Antibody Fv design review: thioredoxin

The starting design is an antibody Fv modelled against thioredoxin, with its heavy chain (HC) and light chain (LC) resting on adjoining patches of the target. All structures and binding outcomes here come from computation, not measurement.

Target sequence: MIIRVFGMGCKKCTETYENVKKALEELEINAEIKKIMDLNEISEWVLMTPAVSFDDDIIFEGKVPSILEVKKELEMYLKR

Starting design: VH: EVQLQESGPSLVKPSQTLSLTCSVTGVSITEDLWNWIRKFPGNKFEYMGYIDNKGKTYYNPSLKSRISFTRDTSKNQFYLKLNSVTTEDTATYYCAILFAGIWGAGTTVTVSS VL: DVVMTQSPVSLPVSLGDQASISCRSSQSLLNKHGKTMLHWFLQKPGQSPKLLIYKVSNRASGVPDRFSGSGSGTDFTFKISRVEAEDLGVYFCFQTYKLPYTFGGGTKLEIK

Backbone model:
Amino acid sequence: MIIRVFGMGCKKCTETYENVKKALEELEINAEIKKIMDLNEISEWVLMTPAVSFDDDIIFEGKVPSILEVKKELEMYLKR
Amino acid sequence: EVQLQESGPSLVKPSQTLSLTCSVTGVSITEDLWNWIRKFPGNKFEYMGYIDNKGKTYYNPSLKSRISFTRDTSKNQFYLKLNSVTTEDTATYYCAILFAGIWGAGTTVTVSS
Amino acid sequence: DVVMTQSPVSLPVSLGDQASISCRSSQSLLNKHGKTMLHWFLQKPGQSPKLLIYKVSNRASGVPDRFSGSGSGTDFTFKISRVEAEDLGVYFCFQTYKLPYTFGGGTKLEIK
């Protein structure tokens, strides 16, 4: 699976990336994480940053998800 | 807490240059994309453009020859300059982090002789 | 530029009524990633704009569930299921599909 973290490198965007990375480590999930920092590309996916997609599904938008929130959503996504 | 505040003249004469300042607190202007948007009488919004975290700009083509944005990272401020104004530039001007839904309170500029 | 046409211009309602606002774009707002970049905000007199609905149907944080959005392609609808006095103001649709971003002309919600 591919996980995208959207944001222009701000403090909240960096925290979001680290929380996603930590959640993957704790669940032992092997996924590619892409940082999407280009405005034109960001605006094709979301209105608000920070944001996170699992594959093509926007899971979080306009908030910094906690590690627990990311883990919960990963578990739900992978059961589908 | 992130806050944006516009400042500048409330009255500008035709053919002059309008200069506005957006003062930012709570976040560095190097960490986001900064927008100018104006609202004309009659509830008509116009997106004017942005200056990004590296100082690169986008200008609405309708304004391209008249508009410029700059910034001062040491003062945590970014600026709008609009040349050769007419009465049609009378509007309330907003600075914003559009993607965070954070807008300044707006400043009303009247262009009149 | 993408033209956004909003109707009605004025919408008088009684408290507790349903309100419905239409927004139409001159081209599809559906992008190559399957996202429809149509949003709604409210501006109350003397206040900054407040985002209510983004990407057609998603409520922004803290927005009550009486606010909803629907539509696809070029035709979109914003609804308030039960109008309260705090809902008064001017409602706008806007698009972030294509620069420059563009806005509807607004719908003034007022108590009759």

Numbering runs sequentially along each chain rather than by an antibody scheme, and residues without an HC or LC label belong to the target. The HC covers M8, C10 and L39, while HC F99 in CDR-H3 reaches L47 and makes a backbone hydrogen bond with T49. The LC surrounds the stretch from E44 to M48 and forms a salt bridge with E61. Each candidate is built on the incumbent, the best design so far, and compared with it.

The first candidate is HC Y50F/LC K35S/LC Y54L. HC Y50 rests on L39, LC K35 lies against W45 and I58 and hydrogen-bonds to the D56 backbone, and LC Y54, a framework residue, covers L47, M48 and E61. Predicted binding is far weaker. No reliable pose emerges, so trimming these side chains may cost packing, but the loss cannot be assigned to any one.

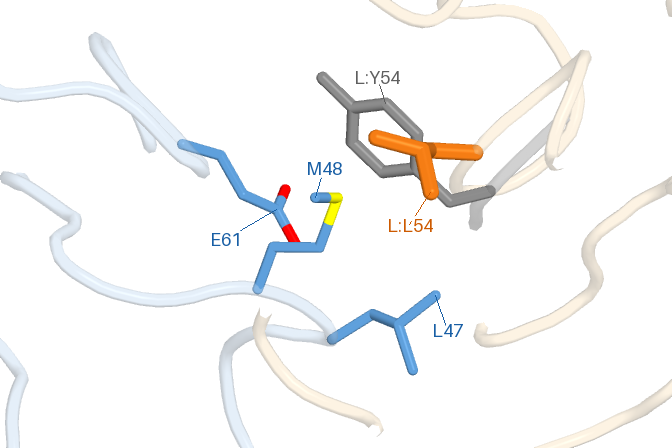
LC Y54L near L47, M48 and E61, with the old side chain gray, the new one orange and target residues blue. These views use one predicted model apiece and draw its polar contacts as dashes; only those that persist from model to model count as bonds in the text.

In HC L33Y/LC K35I/LC H39V, the lysine changes along with HC L33, which touches M8 and L39, and LC H39, which touches L47. The combination is predicted to destabilize the complex. Its placement is uncertain, leaving open whether the bulkier tyrosine, the smaller valine or the isoleucine is responsible.

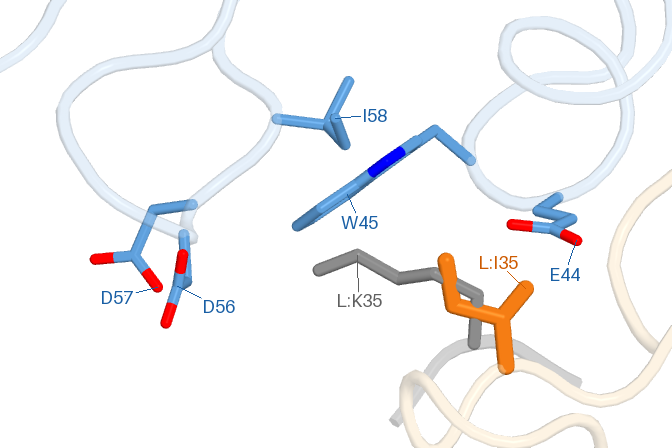
LC K35I beside E44, W45, D56, D57 and I58.

HC N53T/LC K32V replaces a CDR-H2 asparagine that hydrogen-bonds to the M8 backbone and a CDR-L1 lysine that only grazes E44. Predicted binding is essentially unchanged. The threonine hardly reaches M8, the valine makes no lasting contact, and some LC packing on L47 and M48 slips. That hydrogen bond appears dispensable in this setting.

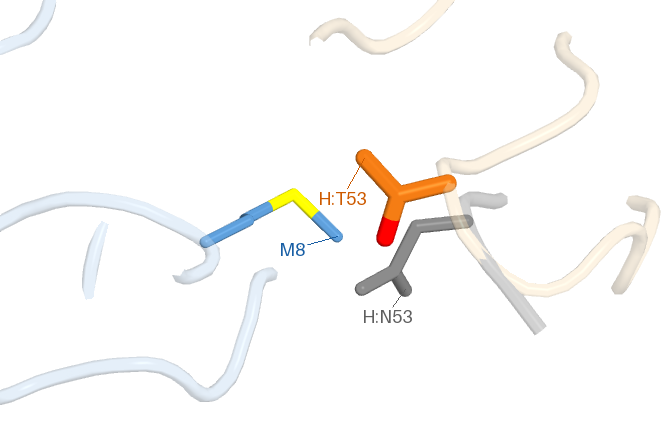
HC N53T next to M8.

Next comes LC Y54R/LC L99Y, changing the ring over L47, M48 and E61 and a CDR-L3 leucine at the edge of N40. Predicted binding is weaker, with no dependable pose. Arginine could in principle pair with E61, but it may be a poor cover for the two hydrophobic residues.

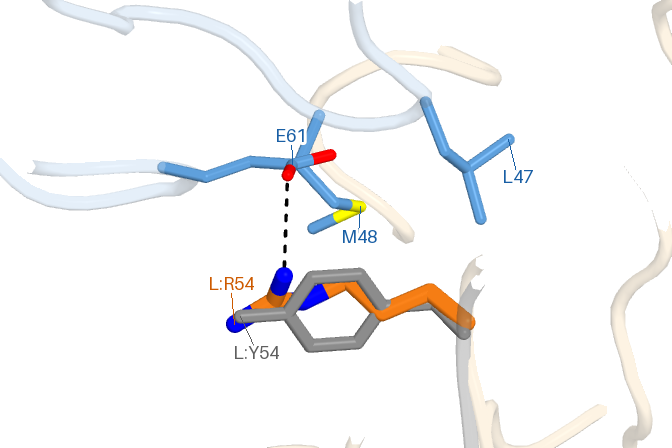
LC Y54R with L47, M48 and E61.

HC E31L/LC H33K alters a glutamate lying against C10 and a histidine that both packs on and hydrogen-bonds to E44 and W45. The pair is predicted to destabilize the complex, and the binding geometry is unresolved. A flexible lysine may fit W45 less well than a flat ring, though the leucine could also be at fault.

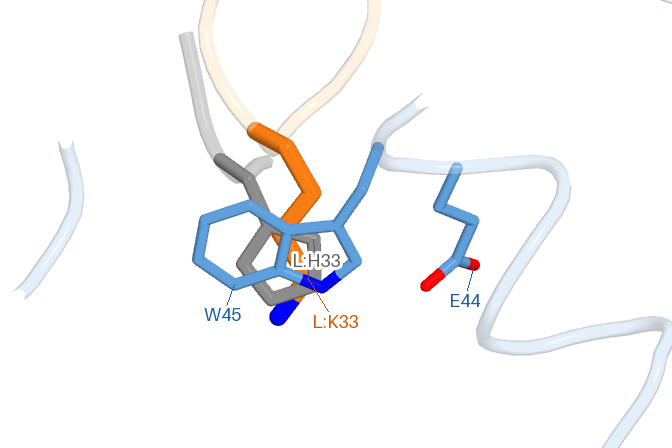
LC H33K alongside E44 and W45.

HC L33E/HC N53Y revisits the leucine on M8 and L39 and the asparagine bonded to M8. Predicted binding stays about level. The glutamate keeps both of the leucine's contacts, probably through its methylene groups, and the tyrosine packs on M8 and M37. The new packing may offset the lost hydrogen bond.

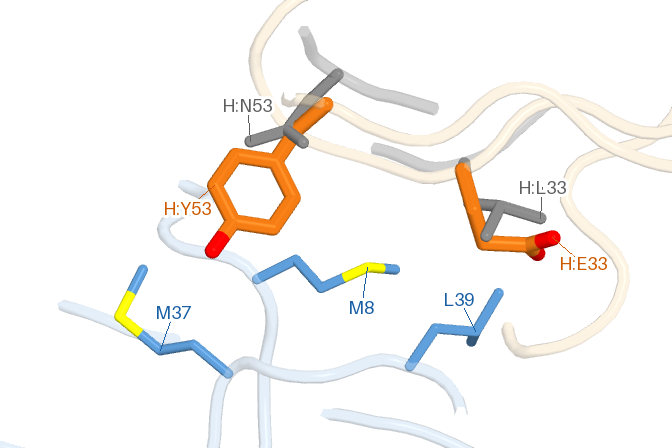
HC L33E/HC N53Y around M8, M37 and L39.

HC E31L/LC K55W changes the C10 contact together with a CDR-L2 lysine that hydrogen-bonds to the W45 backbone and forms the salt bridge with E61. A large destabilization is predicted, and the model cannot place the Fv with confidence. Tryptophan adds bulk and has no charge to offer E61, a plausible cost on top of any from the leucine.

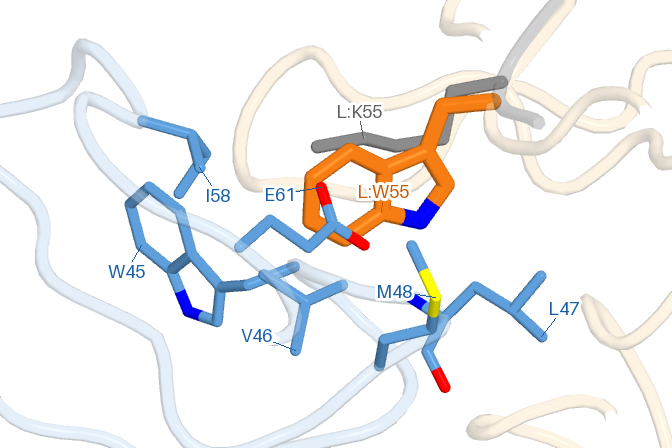
LC K55W, laid onto the earlier design's pose, with W45, V46, L47, M48, I58 and E61.

With HC N53D/LC Y54W, the asparagine at the M8 backbone becomes an acid and the tyrosine over L47, M48 and E61 becomes a larger aromatic. Predicted binding is much weaker, and no convincing pose is found. HC position 53 has tolerated other residues while every replacement of LC Y54 has accompanied a loss, which suggests a close fit for tyrosine without clearing the aspartate.

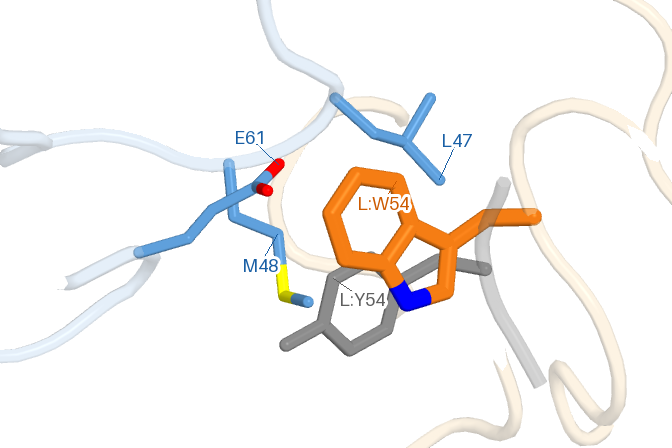
LC Y54W beside L47, M48 and E61.

LC K55D/LC L99F reverses the charge that pairs with E61 and enlarges the leucine bordering N40. Predicted binding weakens. There is no trustworthy pose to inspect, but an aspartate would be expected to repel E61. Both replacements of LC K55 remove its positive charge, though neither is tested alone.

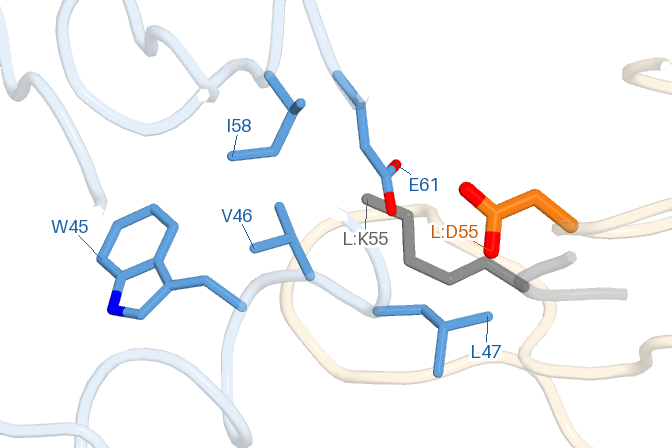
LC K55D among W45, V46, L47, I58 and E61.

HC E31D/LC F94Y shortens the CDR-H1 acid on C10 and adds a hydroxyl to a CDR-L3 ring that touches L47. This candidate is predicted to stabilize the complex and becomes the incumbent. The aspartate stays on C10, the tyrosine only brushes L47, and HC F99 gains packing on T49. A small reseating may help, but the contacts do not clearly explain the gain.

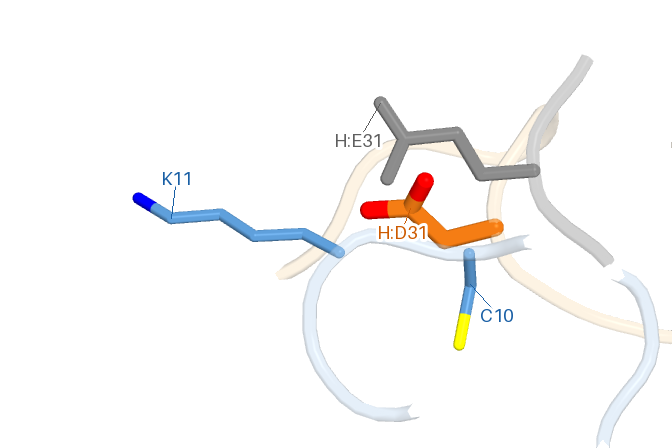
HC E31D next to C10 and K11.

HC S28D/LC K35I changes a CDR-H1 serine with no steady target contact and the lysine spanning W45, I58 and the D56 backbone. Predicted binding is stronger, and both mutations carry forward. The isoleucine keeps only W45, and the aspartate makes no stable contact. Elsewhere, LC K32 gains a salt bridge with E44 and HC F99 reaches M8, while HC D52 leaves M8 and LC M37 leaves V46. The benefit may be indirect, and the earlier loss with LC K35I probably depended on its companions.

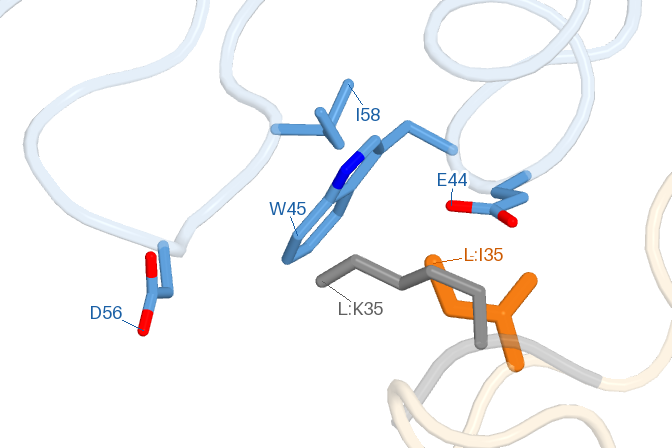
LC K35I with E44, W45, D56 and I58.

HC L98F/HC G101A/LC H33Y enlarges two CDR-H3 residues, a leucine skimming L47 and a glycine with no lasting contact, plus the histidine that packs on E44 and W45 and hydrogen-bonds to E44. The set is predicted to stabilize the complex and forms the new incumbent. HC F98 packs on M48 and T49, HC A101 on L47 and M48, and LC Y33 keeps the packing without the hydrogen bond. HC F99 leaves M8 and T49 for S43 and L47, moving its backbone hydrogen bond to L47. Fuller coverage of hydrophobic L47 and M48 is a likely reason, though the three mutations share the credit.

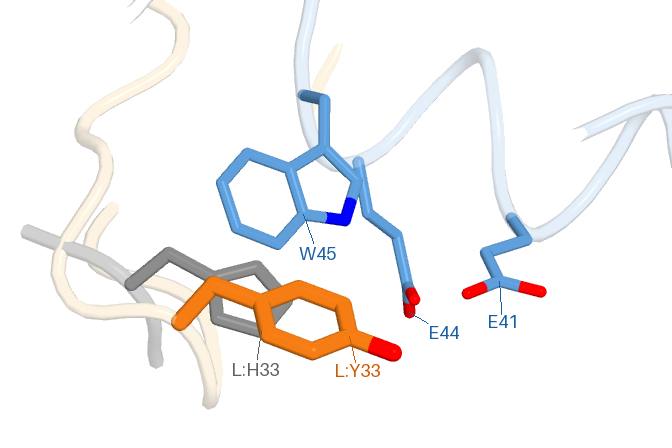
LC H33Y near E41, E44 and W45.

HC T57I/LC M37W replaces a CDR-H2 threonine that has no steady contact and a CDR-L1 methionine lightly touching S43, E44, V46 and L47. Predicted binding hardly moves, so the incumbent stands. The isoleucine stays off the target, while the tryptophan packs along S43 through L47. HC D32 also gains a hydrogen bond to T49, and LC N31 one to E44. Here, added contacts bring no predicted benefit.

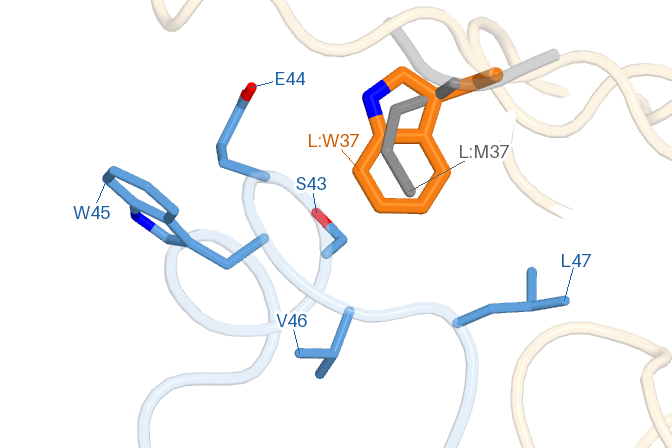
LC M37W along S43, E44, W45, V46 and L47.

HC F99R/HC A100G/LC M37W repeats that methionine swap and changes two CDR-H3 residues. The phenylalanine packs on L39, I42, S43 and L47, and the alanine has no stable contact. Predicted binding is weaker. The arginine hydrogen-bonds to the S43 and V46 backbones but gives up L39 and I42, and HC F98 shifts onto them from T49. The tryptophan packs as before, while HC Y50 loses L39 and HC N53 its bond to M8. Putting a charge on a largely hydrophobic patch probably unsettles the HC.

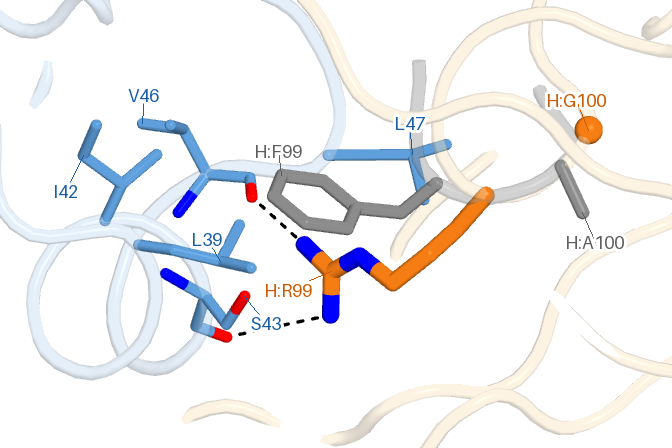
HC F99R/HC A100G with L39, I42, S43, V46 and L47.

HC N53I/HC F99R changes the same phenylalanine along with the asparagine that packs on and hydrogen-bonds to M8. Destabilization is predicted. The isoleucine moves to G9, and the arginine hydrogen-bonds to S43, V46, L47 and T49. However, HC F98 loses M48 and T49, and HC A101 loses L47. Both arginine candidates suggest that polar bonds here do not repay disturbed CDR-H3 packing.

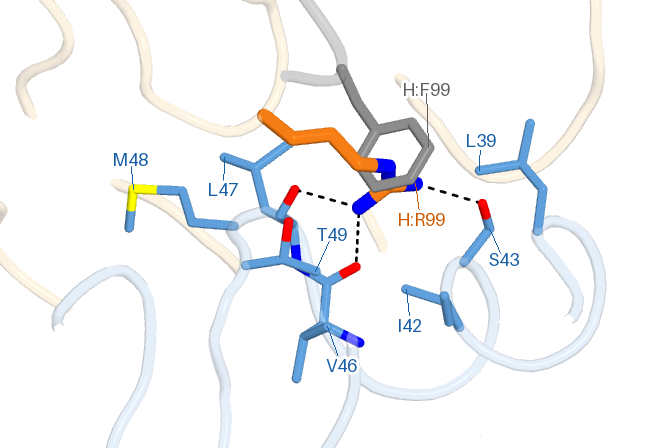
HC F99R, with the old binder laid onto the new pose, among L39, I42, S43, V46, L47, M48 and T49.

HC D32G/LC N31D/LC Y33I alters an aspartate salt-bridged to K12, an asparagine hydrogen-bonded to the E44 backbone, and the tyrosine on E44 and W45. Predicted binding drops sharply. The glycine barely reaches M8, LC D31 sits against acidic E44 without the hydrogen bond, and the isoleucine holds only W45. LC K32 gains a salt bridge with E44, but that apparently cannot offset the lost K12 pairing, the adjacent like charges and the missing ring.

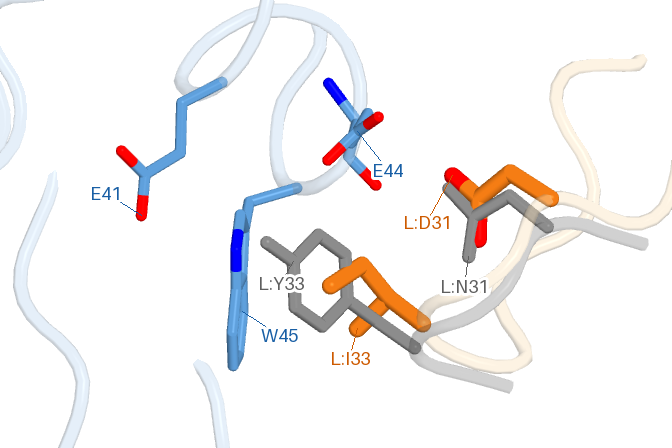
LC Y33I/LC N31D beside E41, E44 and W45.

HC F98N/LC Y33H/LC I35K puts a polar residue in place of the ring on M48 and T49, and returns the tyrosine on E44 and W45 and the isoleucine on W45 to their starting identities. The complex is predicted to be far less stable. The restored LC residues recover their hydrogen bonds, but the asparagine only skims the target. HC F99 loses its backbone bond to L47, and HC A101 and LC T96 lose their packing there. HC F98 may therefore brace its neighbours, although the reversions could contribute to the loss.

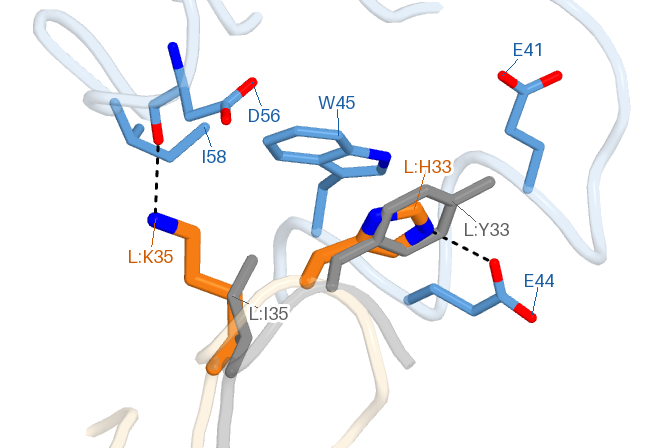
LC Y33H/LC I35K with E41, E44, W45, D56 and I58.

HC D28Y/HC F99L/LC T96N changes an aspartate just reaching K11, the phenylalanine spanning L39 to L47, and a CDR-L3 threonine on L47. Predicted binding is far weaker. The tyrosine finds no steady partner, the leucine keeps only S43 and L47, and the asparagine scarcely touches L47. HC A101 also loses L47, and HC N53 its bond to M8. Hydrophobicity alone seems insufficient at HC position 99, where the ring's reach probably matters.

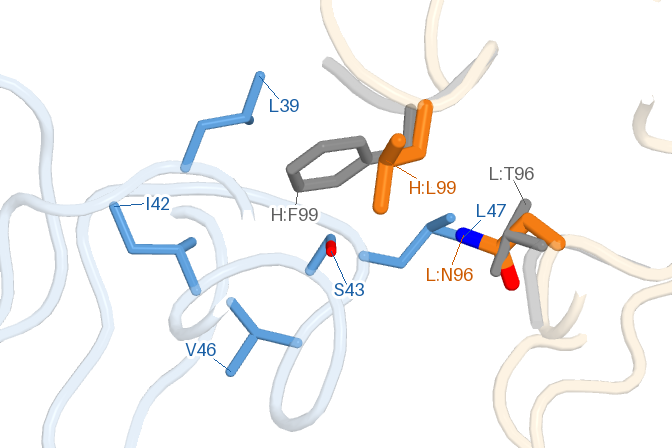
HC F99L/LC T96N around L39, I42, S43, V46 and L47.

The best design overall carries HC S28D/E31D/L98F/G101A and LC H33Y/K35I/F94Y. Its predicted binding is far stronger than the starting design's, and its interface is modelled with confidence.

Final design: VH: EVQLQESGPSLVKPSQTLSLTCSVTGVDITDDLWNWIRKFPGNKFEYMGYIDNKGKTYYNPSLKSRISFTRDTSKNQFYLKLNSVTTEDTATYYCAIFFAAIWGAGTTVTVSS VL: DVVMTQSPVSLPVSLGDQASISCRSSQSLLNKYGITMLHWFLQKPGQSPKLLIYKVSNRASGVPDRFSGSGSGTDFTFKISRVEAEDLGVYFCYQTYKLPYTFGGGTKLEIK

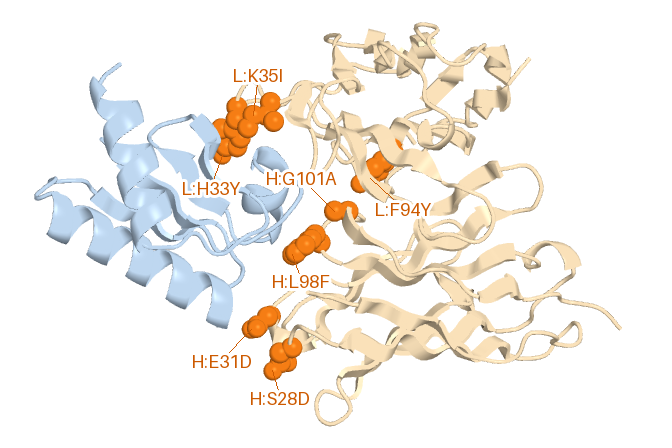
The final complex, with the target pale blue, the binder pale orange and side chains that differ from the start as orange spheres.

For this target, the predictions favor close, uncharged packing around L47 and M48. HC F98 and HC A101 supply it from one chain, and LC H39, LC L51, LC Y54 and LC T96 from the other, while the ring of HC F99 extends it to L39 and I42. At W45, the favored combination is an aromatic LC Y33 with an aliphatic LC I35. Around this core, the predictions favor complementary polar groups: LC K55 for E61, HC D32 for K12, a short acid at HC position 31 beside C10 and K11, and neutral LC N31 for the E44 backbone. HC position 53 allows some variety.

The predictions disfavor smaller or polar replacements for the two CDR-H3 rings, substitutions of LC Y54, loss of the charge pairs, and acids facing E44 or E61. Because mutations are always tested in groups, these preferences remain inferences, but extra contacts or hydrogen bonds alone are not enough to strengthen predicted binding.